# Nanobody mutations against a bacterial DUF2267 domain-containing protein

Target, a bacterial DUF2267 domain-containing protein: MKYDQFIKEVQMKIGFGSKDAALIATKATLETLGERLFNGEEKDVAAQLPRELGQYLNKVADRRTFGLDEFVQRVAFREGTDPNVARSHAKGVIGVLHKAVSDGEWDDILSQLPPDMKQFFA

Starting nanobody (both chains numbered sequentially): EVQLVESGGGVVQPGGSLRLSCVASRITVSTNFMAWYRQTPGNQRDWLATITPVGITFYADSVKGRFTVSRDNAKNTVYLQMNSLRPEDTALYYCRDESRNYWGQGTLVTVSS

Predicted starting complex, target first:
């Protein structure tokens, strides 16, 4: 999936009037996902994305294990939104990510996630 | 229930200026993506401008350089400053909370000699 297609799908899925708002939401979720993935999985996901987006997965230096509540709070902090808004945005971006990566890569992402996040990603 | 109330519409001459206001209740404009749209009869609502929670702004090409979106967090209000108005800017103008998909009822702007 190419850069413009990814951002347009996020824009349509969330309902933003602008591609720039869609990019902000995409960046927030991908950077947060990059903080949660380990052992080079963030690089494997990035390799299946446009370079402009894959860099967000690789940008963060401090990676930790955390669950859905903290995932949502980190997205909210990056966007400046409240957690309910951030949760909705993250679900939209994750849905487009699922379309953008292979089934094998998607399964690898899910294998690293706790049950609450696996359910959210499903 | 969330309410967005637009005001400041009216009749202006070409080249004139107007400032629209959108007062929000039951949401906080500084933690939501707030936007302005406009609609002419028989057409879809067109996106014009967005202000993000952190204060970054974006504009449609048709209004870039002429329109400015801003907000006053203490008043929970979003503004649209419209300069160098043209007859084709005649429309019903809507405030929208893009984060929660709420719309105001609109304020009419007519640009006519």
């Amino acid at each position: 999936m190419k850069y413009d297609q990814f951002i347009k799908e996020v824009q349509m899925k969330i309902g933003f009037g602008s591609k720039d708002a869609a990019l902000i939401a995409t960046k927030a979720t991908l950077e947060t996902l990059g903080e949660r993935l380990f052992n080079g999985e963030e690089k494997d996901v990035a390799a299946q994305l446009p370079r402009e987006l894959g860099q967000y997965l690789n940008k963060v230096a401090d990676r930790r294990t955390f669950g859905l509540d903290e995932f949502v709070q980190r997205v909210a902090f990056r966007e400046g939104t409240d957690p309910n808004v951030a949760r909705s945005h993250a679900k939209g971006v994750i849905g487009v990510l699922h379309k953008a990566v292979s089934d094998g890569e998607w399964d690898d992402i899910l294998s690293q996630l706790p049950p609450d996040m696996k359910q959210f990603f499903a | 229930e969330v309410q967005l109330v637009e005001s400041g519409g009216g009749v202006v001459q070409p080249g004139g200026s107007l400032r629209l206001s959108c007062v929000a209740s039951r949401i906080t404009v500084s933690t939501n993506f707030m936007a302005w749209y406009r609609q002419t009869p028989g057409n879809q609502r067109d996106w014009l401008a967005t202000i993000t929670p952190v204060g970054i702004t974006f504009y449609a090409d048709s209004v870039k350089g002429r329109f400015t979106v801003s907000r006053d967090n203490a008043k929970n209000t979003v503004y649209l400053q419209m300069n160098s108005l043209r007859p084709e800017d005649t429309a019903l103008y809507y405030c929208r909370d893009e984060s929660r998909n709420y719309w105001g009822q609109g304020t009419l702007v007519t640009v006519s000699s």

Every structure and binding outcome here comes from computation, not from experiment.

## 1. F58Y

The starting nanobody is the first reference, and its F58, in CDR2, rests against the target's D20 and I24. Up, down, or flat: predicted binding after F58Y?

Prediction: Down, sharply. Y58 keeps contact with D20 but not I24. The added hydroxyl may be too polar for this spot.

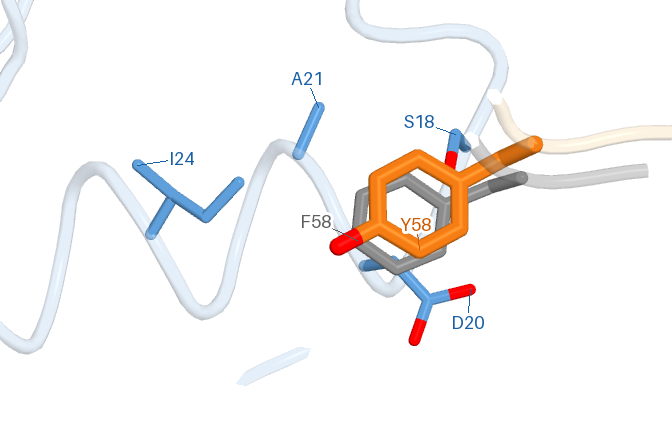
F58Y beside the target's D20 and I24, with the old side chain gray, the new one orange and target residues blue. In every panel, a dashed line is a polar contact in that particular model; some don't hold up in repeat predictions, and the text doesn't count them.

## 2. R100Y

The binder's R100, in CDR3, forms a salt bridge with the target's D82 and touches V85. Statement: R100Y would impair recognition of the target. True?

Prediction: Not true; recognition improves, and this mutant becomes the reference. Y100 hydrogen-bonds to D82 and still meets V85, although the binder's F33 loses touch with the target's I24. A ring may cover the nonpolar valine better than flexible arginine does.

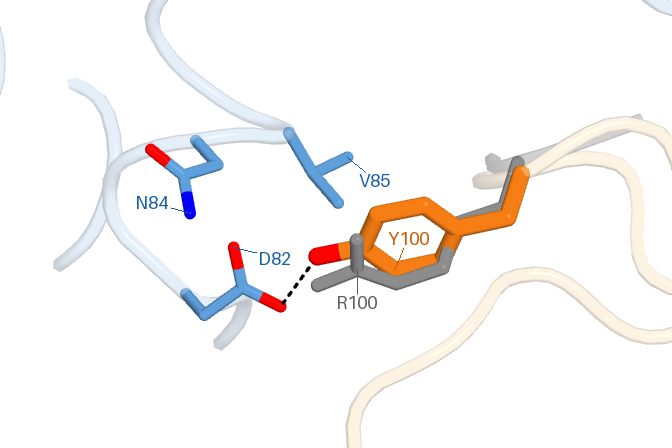
R100Y with the target's D82, N84 and V85.

## 3. R96Q

In CDR3, the binder's R96 hydrogen-bonds to the backbone of the target's G15. Does R96Q render the binder less effective?

Prediction: Yes, far less effective. Q96 only grazes G15, and a contact gained between the binder's T31 and the target's T81 does not compensate. Glutamine is probably too short to keep the hydrogen bond.

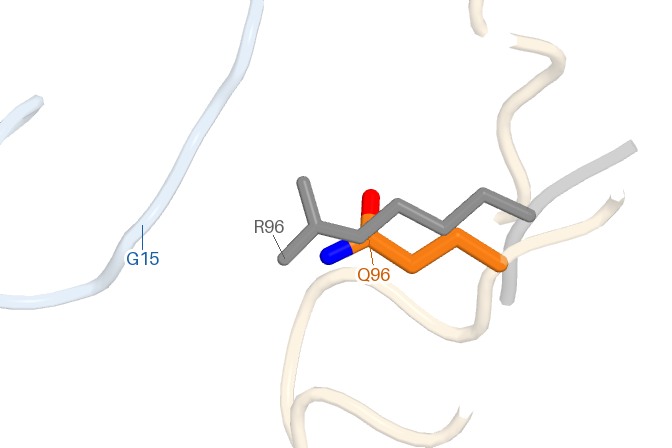
R96Q with the target's G15.

## 4. S99T

The binder's S99, also in CDR3, lies against the target's V85. Could you tell me whether S99T improves predicted affinity?

Prediction: No, affinity drops steeply. The mutant cannot be placed reliably on the target, so its contacts are unknown. Even one extra methyl group may crowd this position.

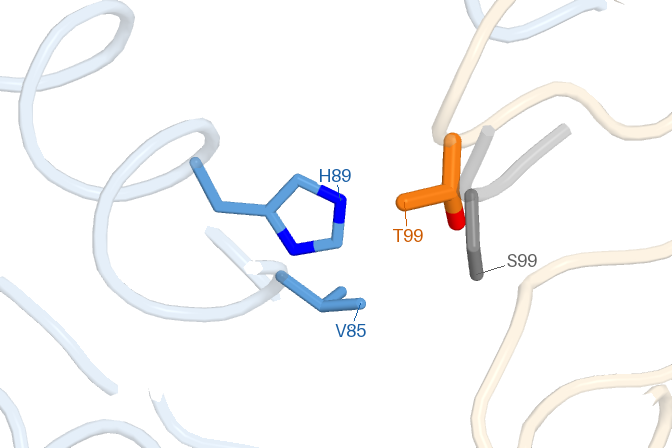
S99T with the target's V85 and H89.

## 5. F58Q

The reference still has F58 against the target's D20 and I24. Up, down, or flat: predicted binding after F58Q?

Prediction: Far down, with no dependable binding geometry. A polar amide is plausibly a poor substitute for a hydrophobic ring here.

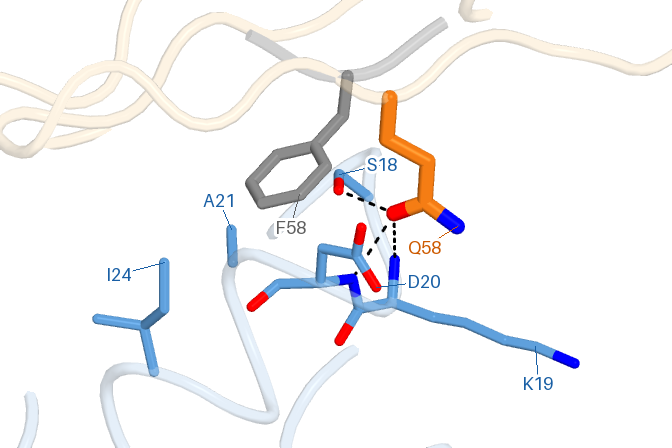
F58Q near the target's D20, A21 and I24.

## 6. E98D

The binder's E98, in CDR3, leans on the target's F16 and hydrogen-bonds to the backbone of G17. Statement: E98D would impair recognition. True?

Prediction: True, severely, and the modelled complex becomes uncertain. Aspartate keeps the charge but is one carbon shorter, which suggests that reach matters.

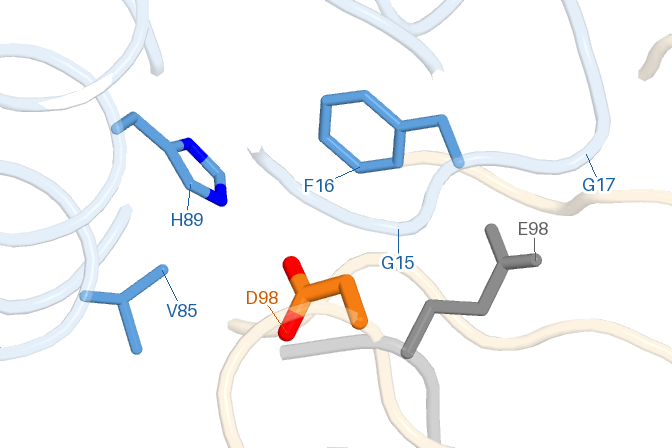
E98D with the target's G15, F16 and G17.

## 7. S99M

Methionine offers a long, nonpolar chain where the binder's S99 meets the target's V85. Does S99M render the binder less effective?

Prediction: Yes, much less effective, and no trustworthy arrangement emerges. Methionine often suits a valine neighbour, but there may be no room for it.

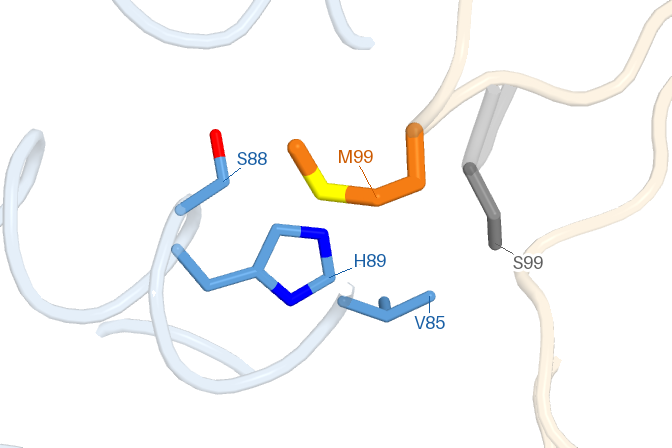
S99M with the target's V85, S88 and H89.

## 8. F58T

Threonine is much smaller than the binder's F58, which covers the target's D20 and I24. Would you say that F58T improves predicted affinity?

Prediction: No, affinity falls a long way, and the mutant's position is unresolved. Threonine likely offers too little nonpolar surface and, like tyrosine and glutamine, brings a polar group.

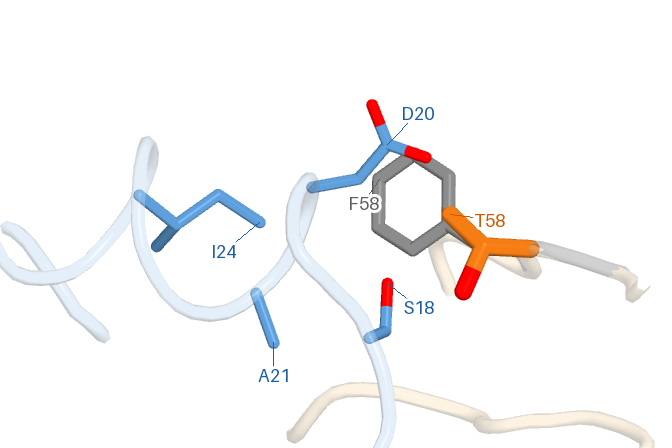
F58T laid onto the reference's pose, near the target's D20, A21 and I24.

## 9. E98L

The binder's E98 touches the target's F16 and bonds to the G17 backbone. Up, down, or flat: predicted binding after E98L?

Prediction: Down heavily, without a reliable docking. Leucine might suit F16, but its side chain cannot hydrogen-bond, a likely cost here.

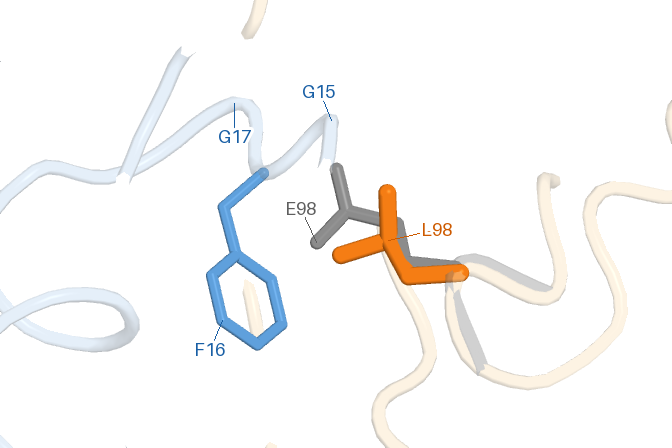
E98L laid onto the reference's pose, near the target's G15, F16 and G17.

## 10. P53R

In CDR2, the binder's P53 sits against the target's G80 and T81. Statement: P53R would impair recognition. True?

Prediction: True, greatly, and the binding mode is left in doubt. Arginine may be too bulky, or the loop may need proline's rigidity; this mutant cannot separate the two.

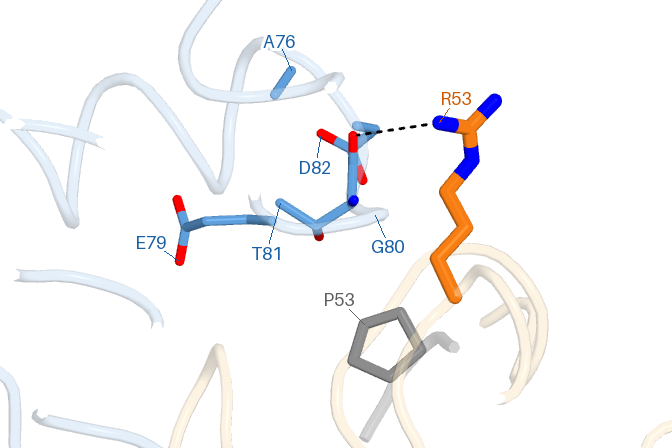
P53R with the target's E79, G80, T81 and D82.

## 11. F58Y

The reference now carries Y100, with F58 still touching the target's D20 and I24. Does F58Y render this binder less effective?

Prediction: Yes, far less effective, this time with no credible placement. The hydroxyl seems unwelcome in either background.

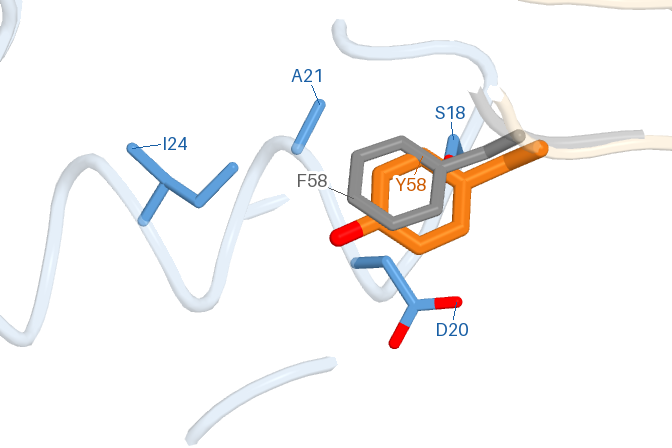
F58Y with the target's S18, D20, A21 and I24.

## 12. S99R

The binder's S99 touches the target's V85, not far from the acidic D82. Can you tell me whether S99R improves predicted affinity?

Prediction: No, affinity drops sharply, and the complex cannot be modelled with confidence. Threonine, methionine and arginine differ in chemistry but are all larger than serine, which points to limited space.

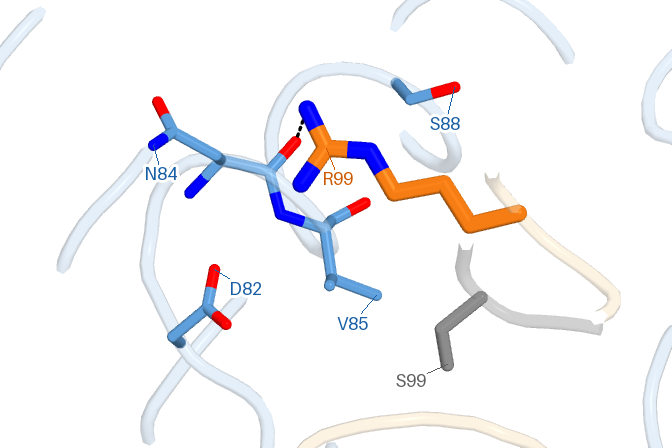
S99R with the target's D82, V85 and S88.

## 13. E98R

Arginine reverses the charge of the binder's E98, which meets the target's F16 and the G17 backbone. Up, down, or flat: predicted binding after E98R?

Prediction: Far down, with no settled orientation on the target. Glutamate probably accepts a hydrogen bond from the backbone, which arginine's side chain cannot do.

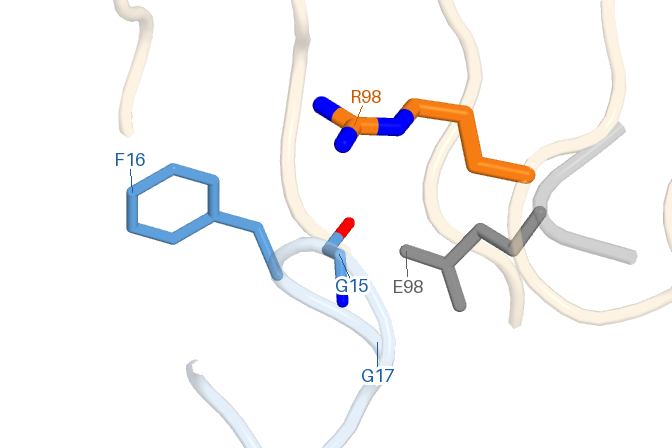
E98R near the target's G15, F16 and G17.

## 14. F33Y

The binder's F33, in CDR1, nestles against the target's F16, A21 and H89. Statement: F33Y would impair recognition. True?

Prediction: Not true; recognition improves, and F33Y joins R100Y in the reference. Y33 keeps those contacts and adds a hydrogen bond to the target's E79, while the binder's F58 gains contact with the target's A21. Unlike at position 58, the hydroxyl finds a partner, which likely explains the gain.

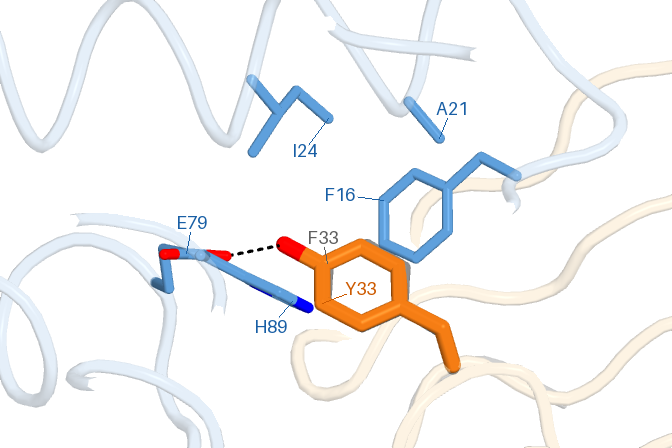
F33Y with the target's F16, A21, E79 and H89.

## 15. E98D

With Y33 in place, the binder's E98 still touches the target's F16 and bonds to the G17 backbone. Does E98D render this binder less effective?

Prediction: Yes, far less effective. D98 stays against F16 but loses the hydrogen bond, supporting the idea that aspartate is too short.

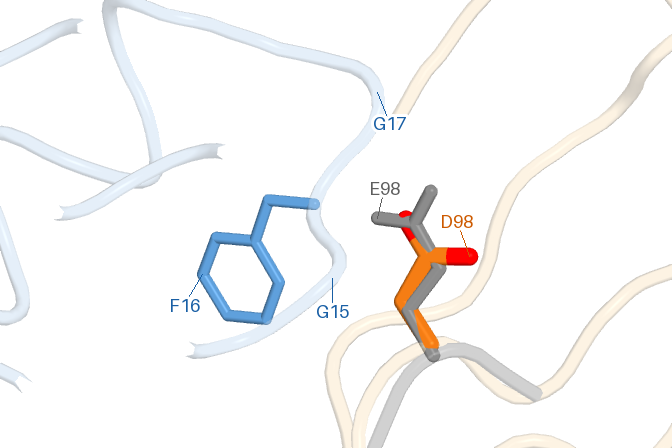
E98D beside the target's G15, F16 and G17.

## 16. V54K

In CDR2, the binder's V54 only brushes the target's E79 and G80. Could you tell me whether V54K improves predicted affinity?

Prediction: Yes, affinity improves, and V54K enters the reference. K54 lies along E79 and G80 and hydrogen-bonds to the backbone of the target's F77 and R78. Lysine probably reaches carbonyls exposed at the end of that helix, where positive charge is generally welcome.

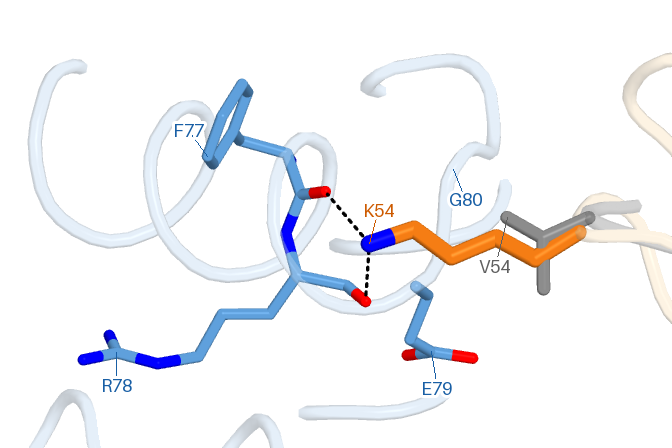
V54K with the target's F77, R78, E79 and G80.

## 17. F58L

The binder's F58 now contacts the target's D20, A21 and I24. Up, down, or flat: predicted binding after F58L?

Prediction: About flat, so the reference keeps F58. L58 holds D20 and A21 but gives up I24. Nonpolar character thus seems to matter more than the ring or the I24 contact, although the polar replacements were tried on earlier references.

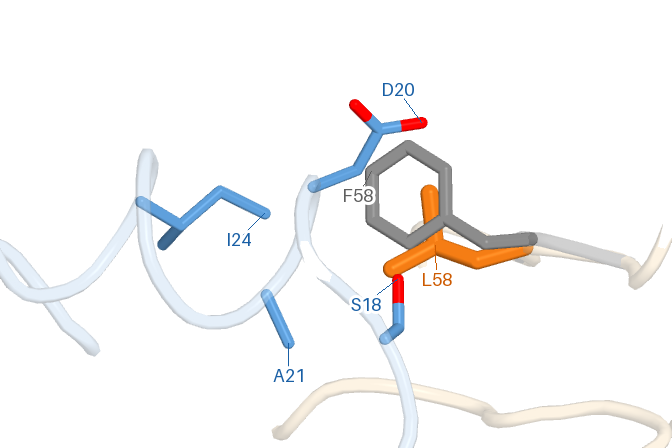
F58L with the target's D20, A21 and I24.

## What the target wants

The best design carries F33Y/V54K/R100Y. It has a confidently modelled interface and is predicted to bind far better than the starting nanobody.

Final sequence: EVQLVESGGGVVQPGGSLRLSCVASRITVSTNYMAWYRQTPGNQRDWLATITPKGITFYADSVKGRFTVSRDNAKNTVYLQMNSLRPEDTALYYCRDESYNYWGQGTLVTVSS

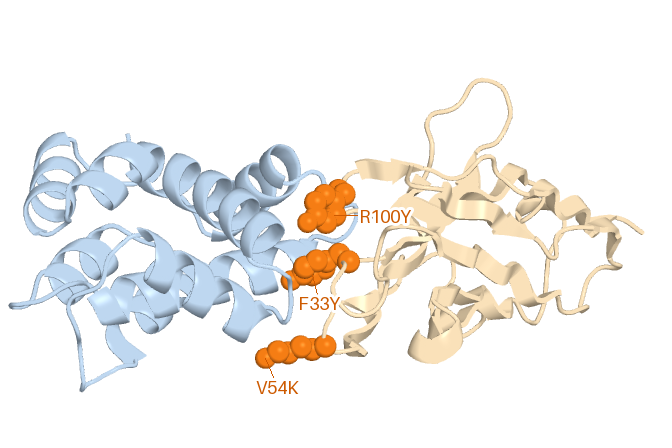
The final complex, with the target pale blue, the binder pale orange and the mutated side chains as orange spheres.

The predictions favor hydrogen bonds to the target's loop backbone, from the binder's R96 to G15 and from its E98 to G17. The framework residues Y37 and W47 also meet this loop, but neither is tested by mutation.

They also favor side chains that combine close contact with a polar tip that has a partner. The binder's Y33 covers the target's F16, A21 and H89 while bonding to E79, and its Y100 covers V85 while bonding to D82. Its K54 reaches the backbone of the target's F77 and R78.

Elsewhere, the binder does best in the models with proline at 53, small serine at 99, and nonpolar phenylalanine or leucine at 58. The changes to avoid are polar groups at 58, added bulk at 53 or 99, and replacements at 96 or 98 that give up the backbone hydrogen bonds.